Tuning an antibody against glycine cleavage system H protein

Our starting design is an antibody Fv that sits across strands and neighbouring loops of its target, a bacterial glycine cleavage system H protein. Every structure and binding effect here is computed, not measured.

Target: MSDKKINYASDRKYAESHEWVKMEGDLAVIGISDYAQDQLGDVVFVELPAVGTTIEAGKAFGVVESVKAASDVFAPISGKVEAINEKLTTAPETVNKDSLGEGWFIKVRPSNSAEMNKLLDAATYQKKIEAGEIH

Starting design: VH: QVQLQESGPGLVKPSQTLSLTCSFSGFSLSTLRTAVGWIRQPSGKGLEWLAHIFSLGQTIYNPSLKSRLTISKDTSKNQVSLKITSVTAADTAVYFCAHMLRPSSEGGYWGQGTLVTVSS VL: DIQMTQSTSSLSASVGDRVTITCRASQSISNYLNWYQQKPGKAVKLLIYYASNLQSGVPSRFSGSGSGTDYTLTISSLQQEDFATYFCQQLLSFPLTFGQGTKLEIK

Co-folded model of the target and the binder:
């Protein structure tokens, strides 16, 4: 059993489905939490939408595949995809190495700024995981 | 009951653009975790992967050919197209389209292939 | 890029023989390996996916094994219809790559 301490970075918001959103200027950067990558194990493939795609909060925008399983990745907010992390096509293990930084998935121009208010701060997200309320 | 069928021009002159269409049934590219790819085989040689397009619209190209390739889809028609620009005799091959769900699951259905000859 | 090597380009065998075809990856591919059968004038047929899983409709005389970098396809009792060319393919990372093929011929 790993003793690794999960990093719940406080500079961003979290969905219960384990996606994070960090604003960088006008764009929302989206990825999966350190908890999620730890639960998935070794990531071998990431499917991302095309640039220009419109995503809708609560709907799947991508897929992460590990040696254990494949999981849908759900949009934490609605908007237009302005960039995708093309490094993940050739180096998907970057998600395991740095899910909160270089392992980002997409950058989105939000279409409904109020959706950020529905997301969890890091403390609340961590508390829900540790209490077994989300997994 | 997954079926794929390639169609193409048969003969293309050097320097022209080769256009191929894959028509398929038994699956839809509107379904997550599905993709269609193109593979070619020159006469007497091995198989060479060219490109994939995924249900979400992501495309991935063989880097040795990337500047010459364009893959696209028309989800409503169940079609995927591949264009190869500036063809030479080295592009003479049988071209296959194939369906793939995930590497770890059942899938990998192929069409019968279509021969394209690049010749003056 | 991950290179796939099938060191044997052709094999001669008789009906009833046990045949083993090998494939080696240039790095570990975590069982992300498929085996295909190709006959002249026919569509390429998936036999084995994820190194060892038999594709639906494929006869049970076909099996796959291996891990890491070394993988094998086995035909336990060769039938007349099994004379074909066999390819491995890695699906761990793009670009997707194939072995060169092993042609199985009648002795």
């Amino acid at each position: 059993m790993s003793d690794k301490k999960i990093n719940y970075a406080s500079d961003r918001k979290y969905a219960e489905s384990h996606e994070w959103v960090k604003m960088e200027g006008d764009l929302a950067v989206i990825g999966i939490s350190d908890y999620a990558q730890d639960q998935l194990g070794d990531v071998v493939f990431v499917e991302l939408p095309a640039v220009g795609t419109t995503i809708e909060a609560g709907k799947a925008f991508g897929v992460v595949e590990s040696v254990k399983a494949a999981s849908d990745v759900f949009a934490p907010i609605s908007g237009k995809v302005e960039a995708i992390n093309e490094k993940l096509t050739t180096a998907p293990e970057t998600v395991n190495k740095d899910s909160l930084g270089e392992g980002w998935f997409i950058k989105v121009r939000p279409s409904n700024s109020a959706e950020m208010n529905k997301l969890l701060d890091a403390a609340t997200y961590q508390k829900k995981i540790e209490a077994g309320e989300i997994h | 009951q997954v079926q794929l069928q390639e169609s193409g021009p048969g003969l293309v002159k050097p320097s022209q653009t080769l256009s191929l269409t894959c028509s398929f049934s038994g699956f839809s590219l509107s379904t997550l975790r599905t993709a269609v790819g193109w593979i070619r085989q020159p006469s007497g040689k091995g198989l060479e992967w060219l490109a994939h397009i995924f249900s979400l619209g992501q495309t991935i190209y063989n880097p040795s050919l990337k500047s010459r390739l364009t893959i696209s889809k028309d989800t409503s028609k169940n079609q995927v197209s591949l264009k190869i620009t500036s063809v030479t005799a080295a592009d003479t091959a049988v071209y296959f389209c194939a369906h793939m769900l995930r590497p770890s699951s059942e899938g990998g259905y192929w069409g019968q292939g279509t021969l394209v000859t690049v010749s003056s | 890029d991950i290179q796939m090597t099938q060191s044997t380009s052709s094999l001669s065998a008789s009906v009833g023989d046990r045949v083993t075809i090998t494939c080696r990856a240039s790095q570990s591919i975590s069982n992300y390996l498929n085996w295909y059968q190709q006959k002249p004038g026919k569509a390429v047929k998936l036999l084995i996916y994820y190194a060892s899983n038999l594709q639906s409709g494929v006869p049970s005389r076909f099996s796959g094994s291996g891990s890491g970098t070394d993988y094998t396809l086995t035909i336990s009792s060769l039938q007349q219809e099994d004379f074909a060319t066999y390819f491995c393919q890695q699906l761990l990372s793009f670009p997707l790559t194939f072995g060169q093929g092993t042609k199985l011929e009648i002795k």

Numbering is sequential along each chain, and HC and LC mark the antibody's heavy and light chains. HC Phe54 and LC Phe94 rest against target Phe45, while HC Arg33 forms a salt bridge with target Asp72. Each candidate is compared with the parent sequence, the best so far, and only improvements carry forward.

Problem: HC Gln58 hydrogen-bonds to the backbone of target Leu48, and HC Ile60 touches target Thr89. If we change Gln58 to Glu and Ile60 to Leu, should we expect improvement?

Solution: No, expect a steep decline, with no reliable binding pose. Glutamate cannot donate a hydrogen bond as glutamine can, which may contribute.

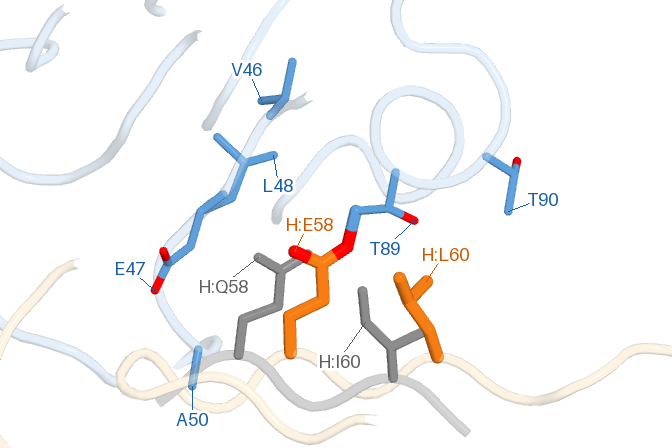
HC Gln58 to Glu and Ile60 to Leu near target Leu48 and Thr89, with old side chains gray, new ones orange and target residues blue. The close-ups each come from a single predicted structure, whose polar contacts are dashed; the description keeps to bonds found in a majority of the models.

Problem: Besides its salt bridge, HC Arg33 contacts target Val63 and Ala70. HC Leu32 and Pro103 only graze the target. Does changing HC Leu32 to Gly, Arg33 to Gly and Pro103 to Arg, plus LC Asn31 to Gly, favour binding or disfavour it?

Solution: Neither, the prediction suggests. HC Gly33 hydrogen-bonds through its backbone to target Glu47, and HC Arg103 to the backbone of target Ser66 and Val67, perhaps offsetting the lost salt bridge.

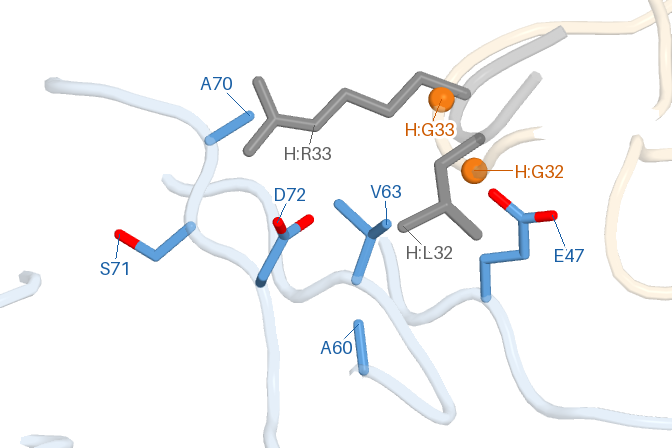
HC Arg33 to Gly and Leu32 to Gly near target Glu47, Val63 and Asp72.

Problem: We need to at least match the parent sequence. Does changing the salt-bridging HC Arg33 to Tyr, and HC Thr34, which has no steady contact, to Ala clear that bar?

Solution: No, it is predicted to fall far short, with no dependable pose. Tyrosine's lack of positive charge may matter beside target Asp72.

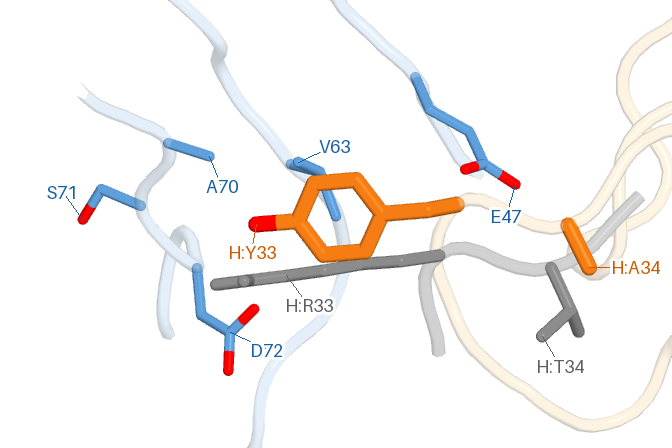
HC Arg33 to Tyr and Thr34 to Ala near target Val63 and Asp72.

Problem: HC Phe54 covers target Phe45 and Glu47; LC Tyr32 hydrogen-bonds to target Glu65 and Ser66. Is it neutral to change HC Leu32 to Ile, Phe54 to Leu and Gly57 to Arg, plus LC Tyr32 to Leu?

Solution: No, it is predicted to be highly detrimental, and no convincing complex emerges. Losing both aromatic rings is a plausible cause.

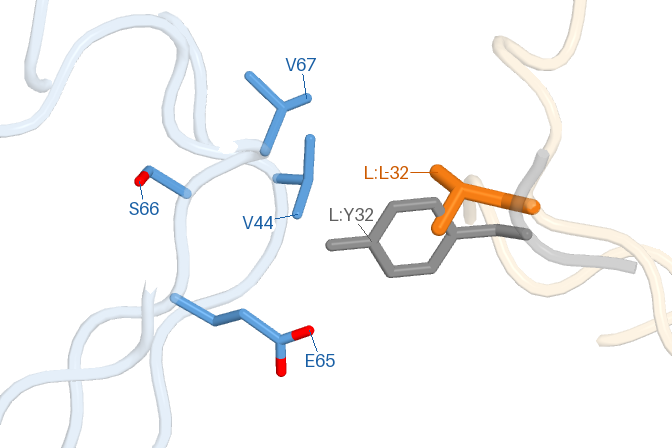
LC Tyr32 to Leu, overlaid on the parent pose, near target Val44 and Glu65.

Problem: HC Leu32 skims target Asp72, the partner of HC Arg33. Is binding gained or reduced with Leu32 to Gly and Arg33 to Ser?

Solution: Predicted binding is greatly reduced, and the pose is uncertain. Unlike the earlier HC Gly33 candidate, this one lacks HC Arg103, so perhaps nothing compensates for the salt bridge.

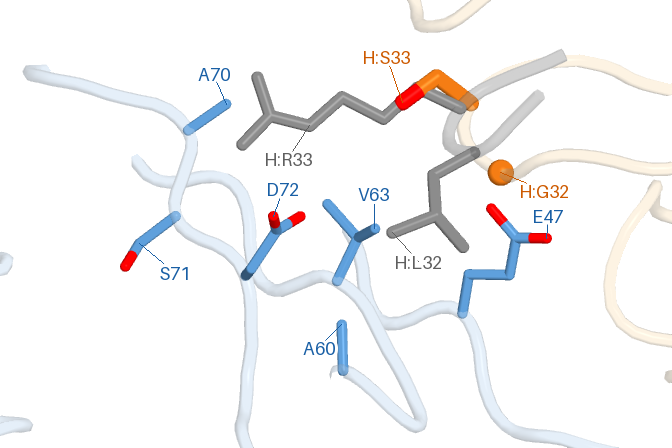
HC Arg33 to Ser and Leu32 to Gly near target Val63 and Asp72.

Problem: LC Ser30 brushes target Val67, and LC Phe94 meets target Phe45. How does predicted affinity respond to HC Arg33 to Lys with LC Ser30 to Arg, Tyr32 to Phe and Phe94 to Glu?

Solution: It falls sharply, leaving no trustworthy pose. Lysine preserves the charge, but removing tyrosine's hydroxyl and putting an acid against a hydrophobic ring could both cost.

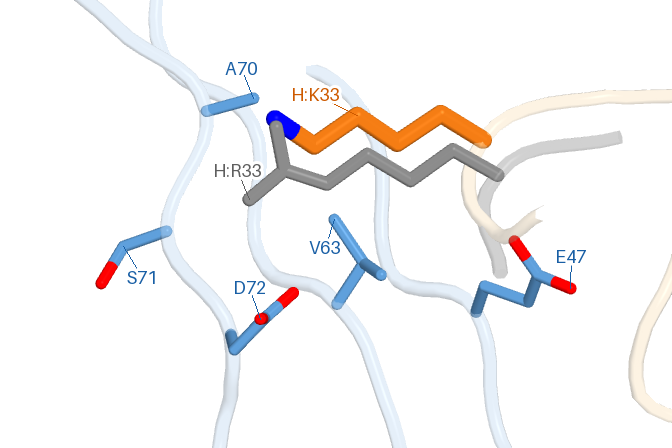
HC Arg33 to Lys near target Ala70 and Asp72.

Problem: HC Leu56 fits against target Glu47, Pro49 and Gly62; HC Ser104 hydrogen-bonds to target Glu65. Should we expect improvement from HC Leu56 to Trp, Gly57 to Trp and Ser104 to Asn, plus LC Phe94 to Trp?

Solution: No, expect a large decline. The antibody cannot be placed reliably, possibly because the tryptophans crowd the interface.

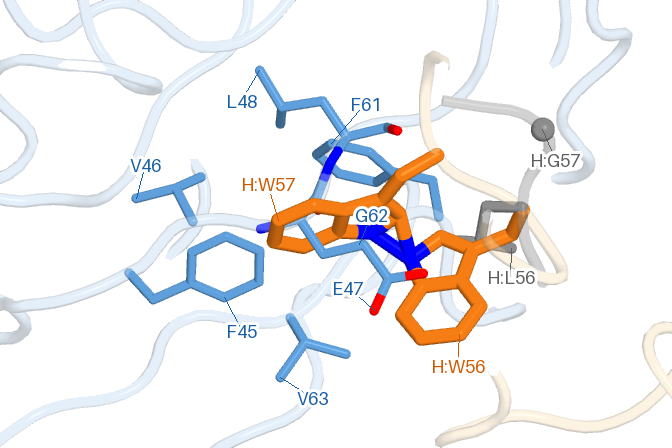
HC Leu56 to Trp and Gly57 to Trp, overlaid on the parent pose, near target Glu47 and Gly62.

Problem: HC Ser55 hydrogen-bonds to target Glu47, beside HC Phe54, while HC Glu106 has no stable contact. Does changing HC Leu32 to Gly, Phe54 to Tyr, Ser55 to Gly and Glu106 to Lys favour binding or disfavour it?

Solution: The prediction favours it, and this becomes the parent sequence. HC Tyr54 keeps the ring's contacts, and the HC Arg33 backbone gains a hydrogen bond to target Glu47, though the serine's bond and some packing elsewhere disappear. The glycines may let the loops settle around Glu47, but no substitution is isolated.

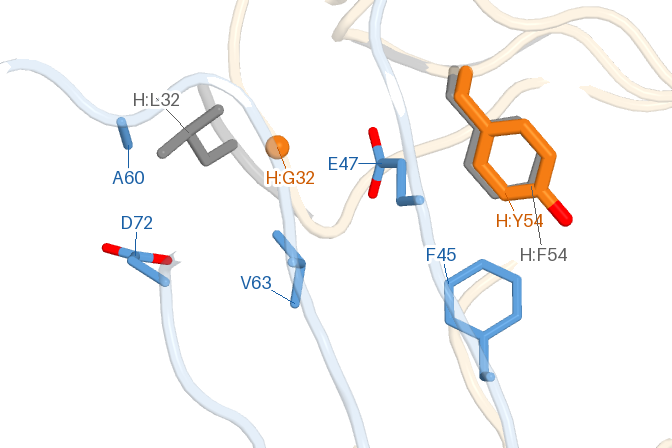
HC Phe54 to Tyr and Leu32 to Gly near target Phe45 and Glu47.

Problem: The backbones of HC Arg33 and Leu56 now hold target Glu47. Do we at least match the parent sequence with HC Arg33 to Glu and Leu56 to Glu, plus LC Tyr32 to Ile and Phe94 to Arg?

Solution: No, predicted binding falls far short, without a settled pose. Target Glu47 and Asp72 plausibly repel the new acids.

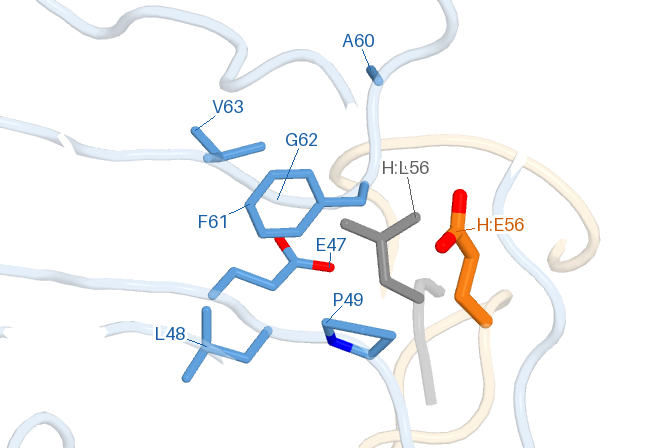
HC Leu56 to Glu, overlaid on the parent pose, near target Glu47 and Gly62.

Problem: HC Tyr54 and Arg102 both lean on target Phe45. Is it neutral to change HC Tyr54 to Phe, Leu56 to Phe, Gly57 to Asp and Arg102 to Pro?

Solution: No, the computed effect is severely detrimental, with no clear pose. Proline may distort its loop, while Phe54, present at the start, is an unlikely culprit.

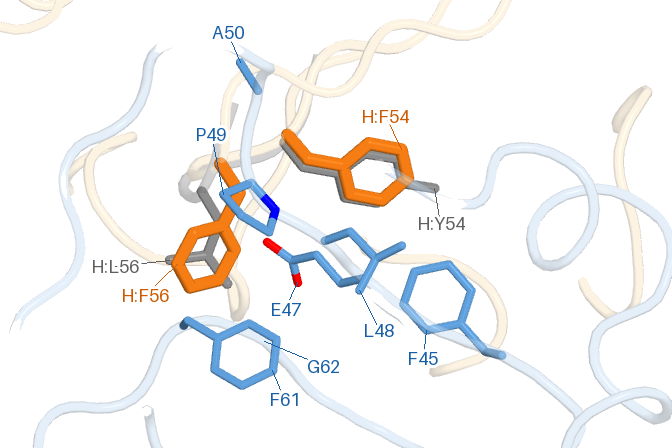
HC Leu56 to Phe and Tyr54 to Phe, overlaid on the parent pose, near target Phe45 and Glu47.

Problem: HC Ser104 hydrogen-bonds to target Glu65, and LC Leu92 touches target Val44. Is binding gained or reduced with Ser104 to Arg and Leu92 to Phe?

Solution: Modelled binding is much reduced, and no credible pose appears. Either larger side chain might be hard to accommodate.

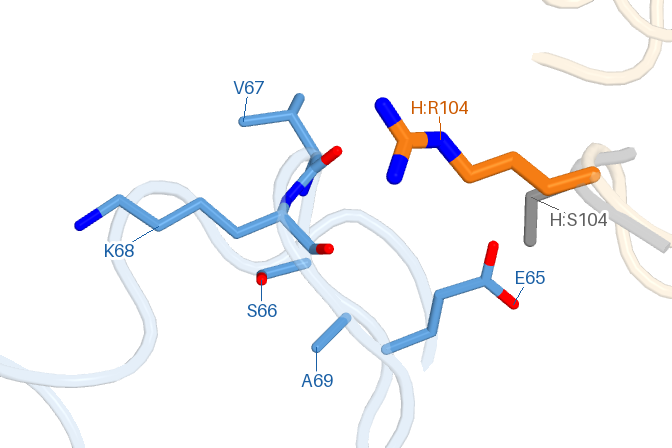
HC Ser104 to Arg, overlaid on the parent pose, near target Glu65 and Lys68.

Problem: Neither HC Ala35 nor HC Leu101 steadily touches the target. What happens to predicted affinity with Ala35 to Gly and Leu101 to Ser?

Solution: It rises, and both substitutions carry forward. Neither new residue engages the target, although HC Arg33 regains contact with target Ala70. The contacts explain little, so the benefit may be indirect.

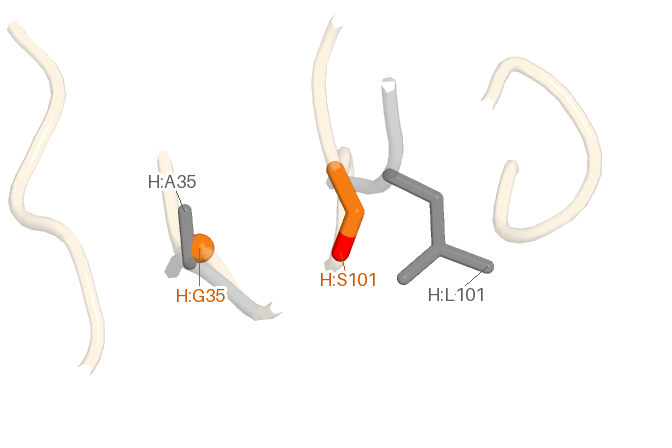
HC Ala35 to Gly and Leu101 to Ser, with no target residue close enough to draw.

Problem: HC Tyr54 lies on target Phe45 and Glu47, and HC Pro103 on target Glu65. Should we expect improvement from Tyr54 to Phe with Pro103 to Arg?

Solution: Yes, improvement is expected, giving a new parent sequence. Phe54 keeps the same contacts, and Arg103 hydrogen-bonds to the backbone of target Val67. Arginine's reach may help, though the substitutions are not tested apart.

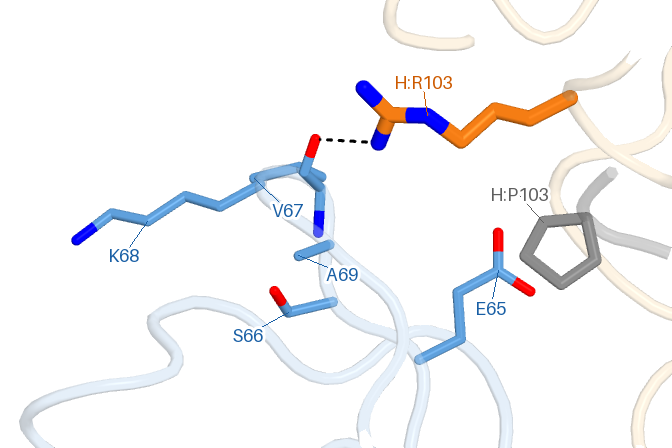
HC Pro103 to Arg near target Glu65 and Val67, with the old binder overlaid on the new pose.

Problem: HC Gly32 and Thr34 lightly touch target Glu47. Does Gly32 to Asn with Thr34 to His favour binding or disfavour it?

Solution: The prediction strongly disfavours it and offers no secure pose. Added bulk might push the intervening HC Arg33 backbone away from target Glu47.

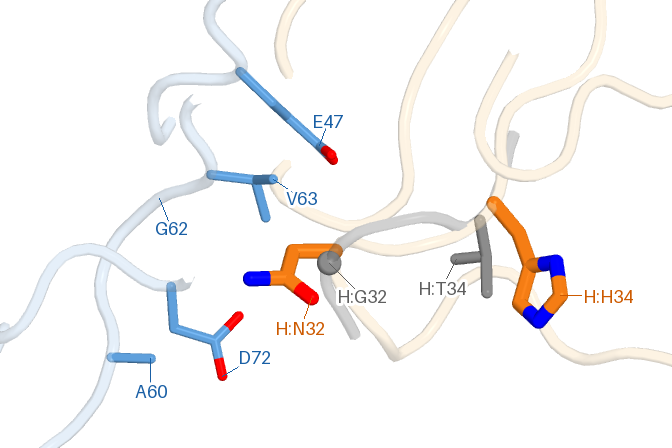
HC Gly32 to Asn and Thr34 to His near target Glu47 and Val63.

Problem: LC Tyr50 grazes target Val67, and LC Leu92 meets target Val44. Is a candidate with Tyr50 to Val and Leu92 to Phe at least as good as the parent sequence?

Solution: Yes, it is predicted to roughly match it, so the parent stays. Val50 makes no lasting contact, and Phe92 still meets target Val44. That tolerance points toward HC Ser104 to Arg as the earlier difficulty, although the background differs.

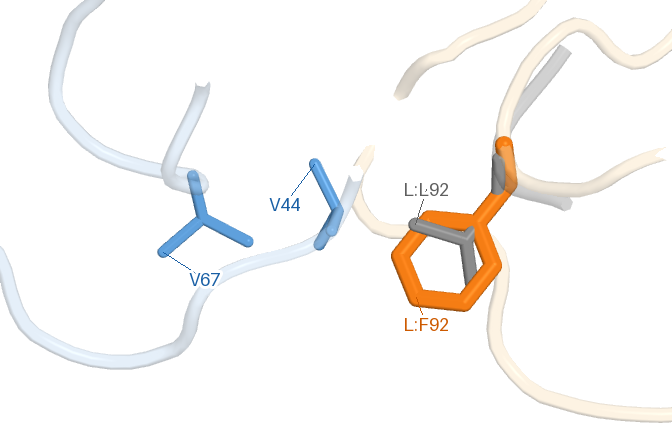
LC Leu92 to Phe near target Val44 and Val67.

Problem: HC Arg33 engages target Glu47, Val63, Ala70 and Asp72, while HC Gly35 has no steady partner. Is Arg33 to Gly with Gly35 to Ala neutral?

Solution: Yes, it is predicted to be about neutral, and the parent stays. Gly33 keeps the backbone bond to target Glu47, and HC Arg103 trades its bond to target Val67 for a salt bridge with Asp72. One arginine apparently covers for the other.

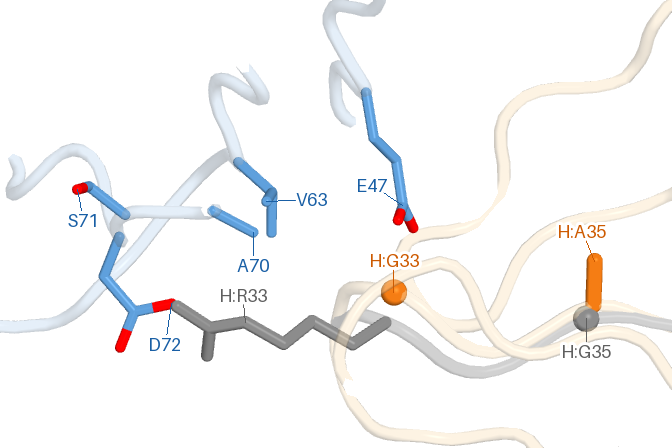
HC Arg33 to Gly and Gly35 to Ala near target Glu47 and Asp72.

Problem: LC Tyr32 hydrogen-bonds to target Glu65 and the Ser66 backbone, and LC Tyr50 skims target Val67. Is binding gained or reduced with Tyr32 to Pro and Tyr50 to Phe?

Solution: Predicted binding is reduced. Neither new residue holds the target, and a new salt bridge from HC Arg103 to target Glu65 seems insufficient to replace Tyr32's bonds.

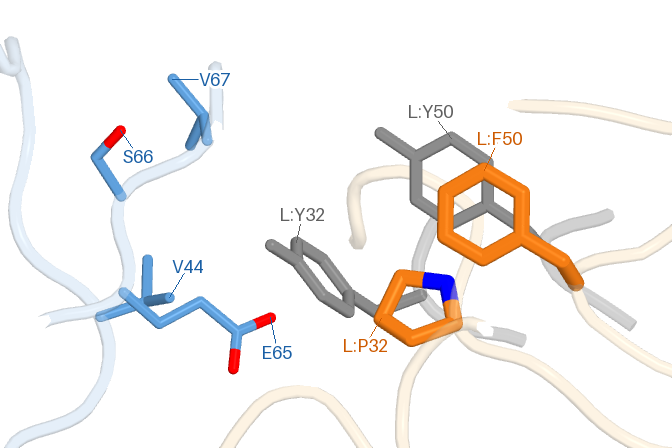
LC Tyr32 to Pro and Tyr50 to Phe near target Glu65, Ser66 and Val67.

The best design carries HC Leu32 to Gly, Ala35 to Gly, Ser55 to Gly, Leu101 to Ser, Pro103 to Arg and Glu106 to Lys. It is predicted to bind far better than the start, with a confidently modelled interface.

Final design: VH: QVQLQESGPGLVKPSQTLSLTCSFSGFSLSTGRTGVGWIRQPSGKGLEWLAHIFGLGQTIYNPSLKSRLTISKDTSKNQVSLKITSVTAADTAVYFCAHMSRRSSKGGYWGQGTLVTVSS VL: DIQMTQSTSSLSASVGDRVTITCRASQSISNYLNWYQQKPGKAVKLLIYYASNLQSGVPSRFSGSGSGTDYTLTISSLQQEDFATYFCQQLLSFPLTFGQGTKLEIK

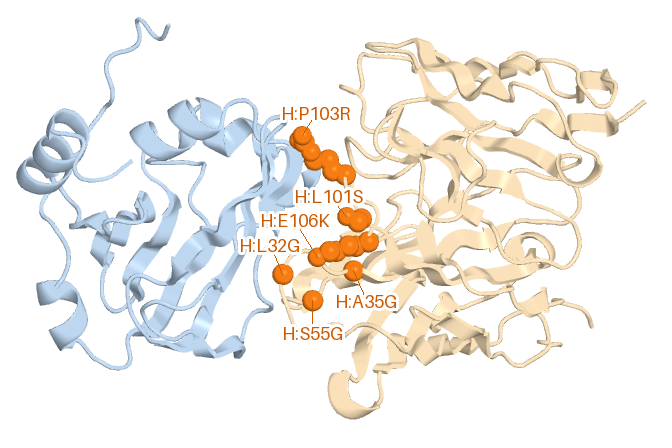
The final complex, with the target pale blue, the binder pale orange and side chains that differ from the start as orange spheres.

So what does this target want? The predictions favour hydrophobic cover for target Val44 and Phe45: an aromatic ring at HC 54, HC Ile60, LC Phe94, and leucine or phenylalanine at LC 92. Around target Glu47 they favour backbone hydrogen bonds from HC Arg33 and Leu56, with glycines beside them, while HC Gln58 bonds to target Leu48 and Thr89.

They also favour an arginine for target Asp72, from HC 33 or 103, and HC Arg102 and LC Tyr32 for target Glu65. They argue against new acids facing this acidic surface, extra bulk at HC 56, 57 or 104, and replacing LC Tyr32. Because the substitutions come in groups, each of these preferences remains an inference.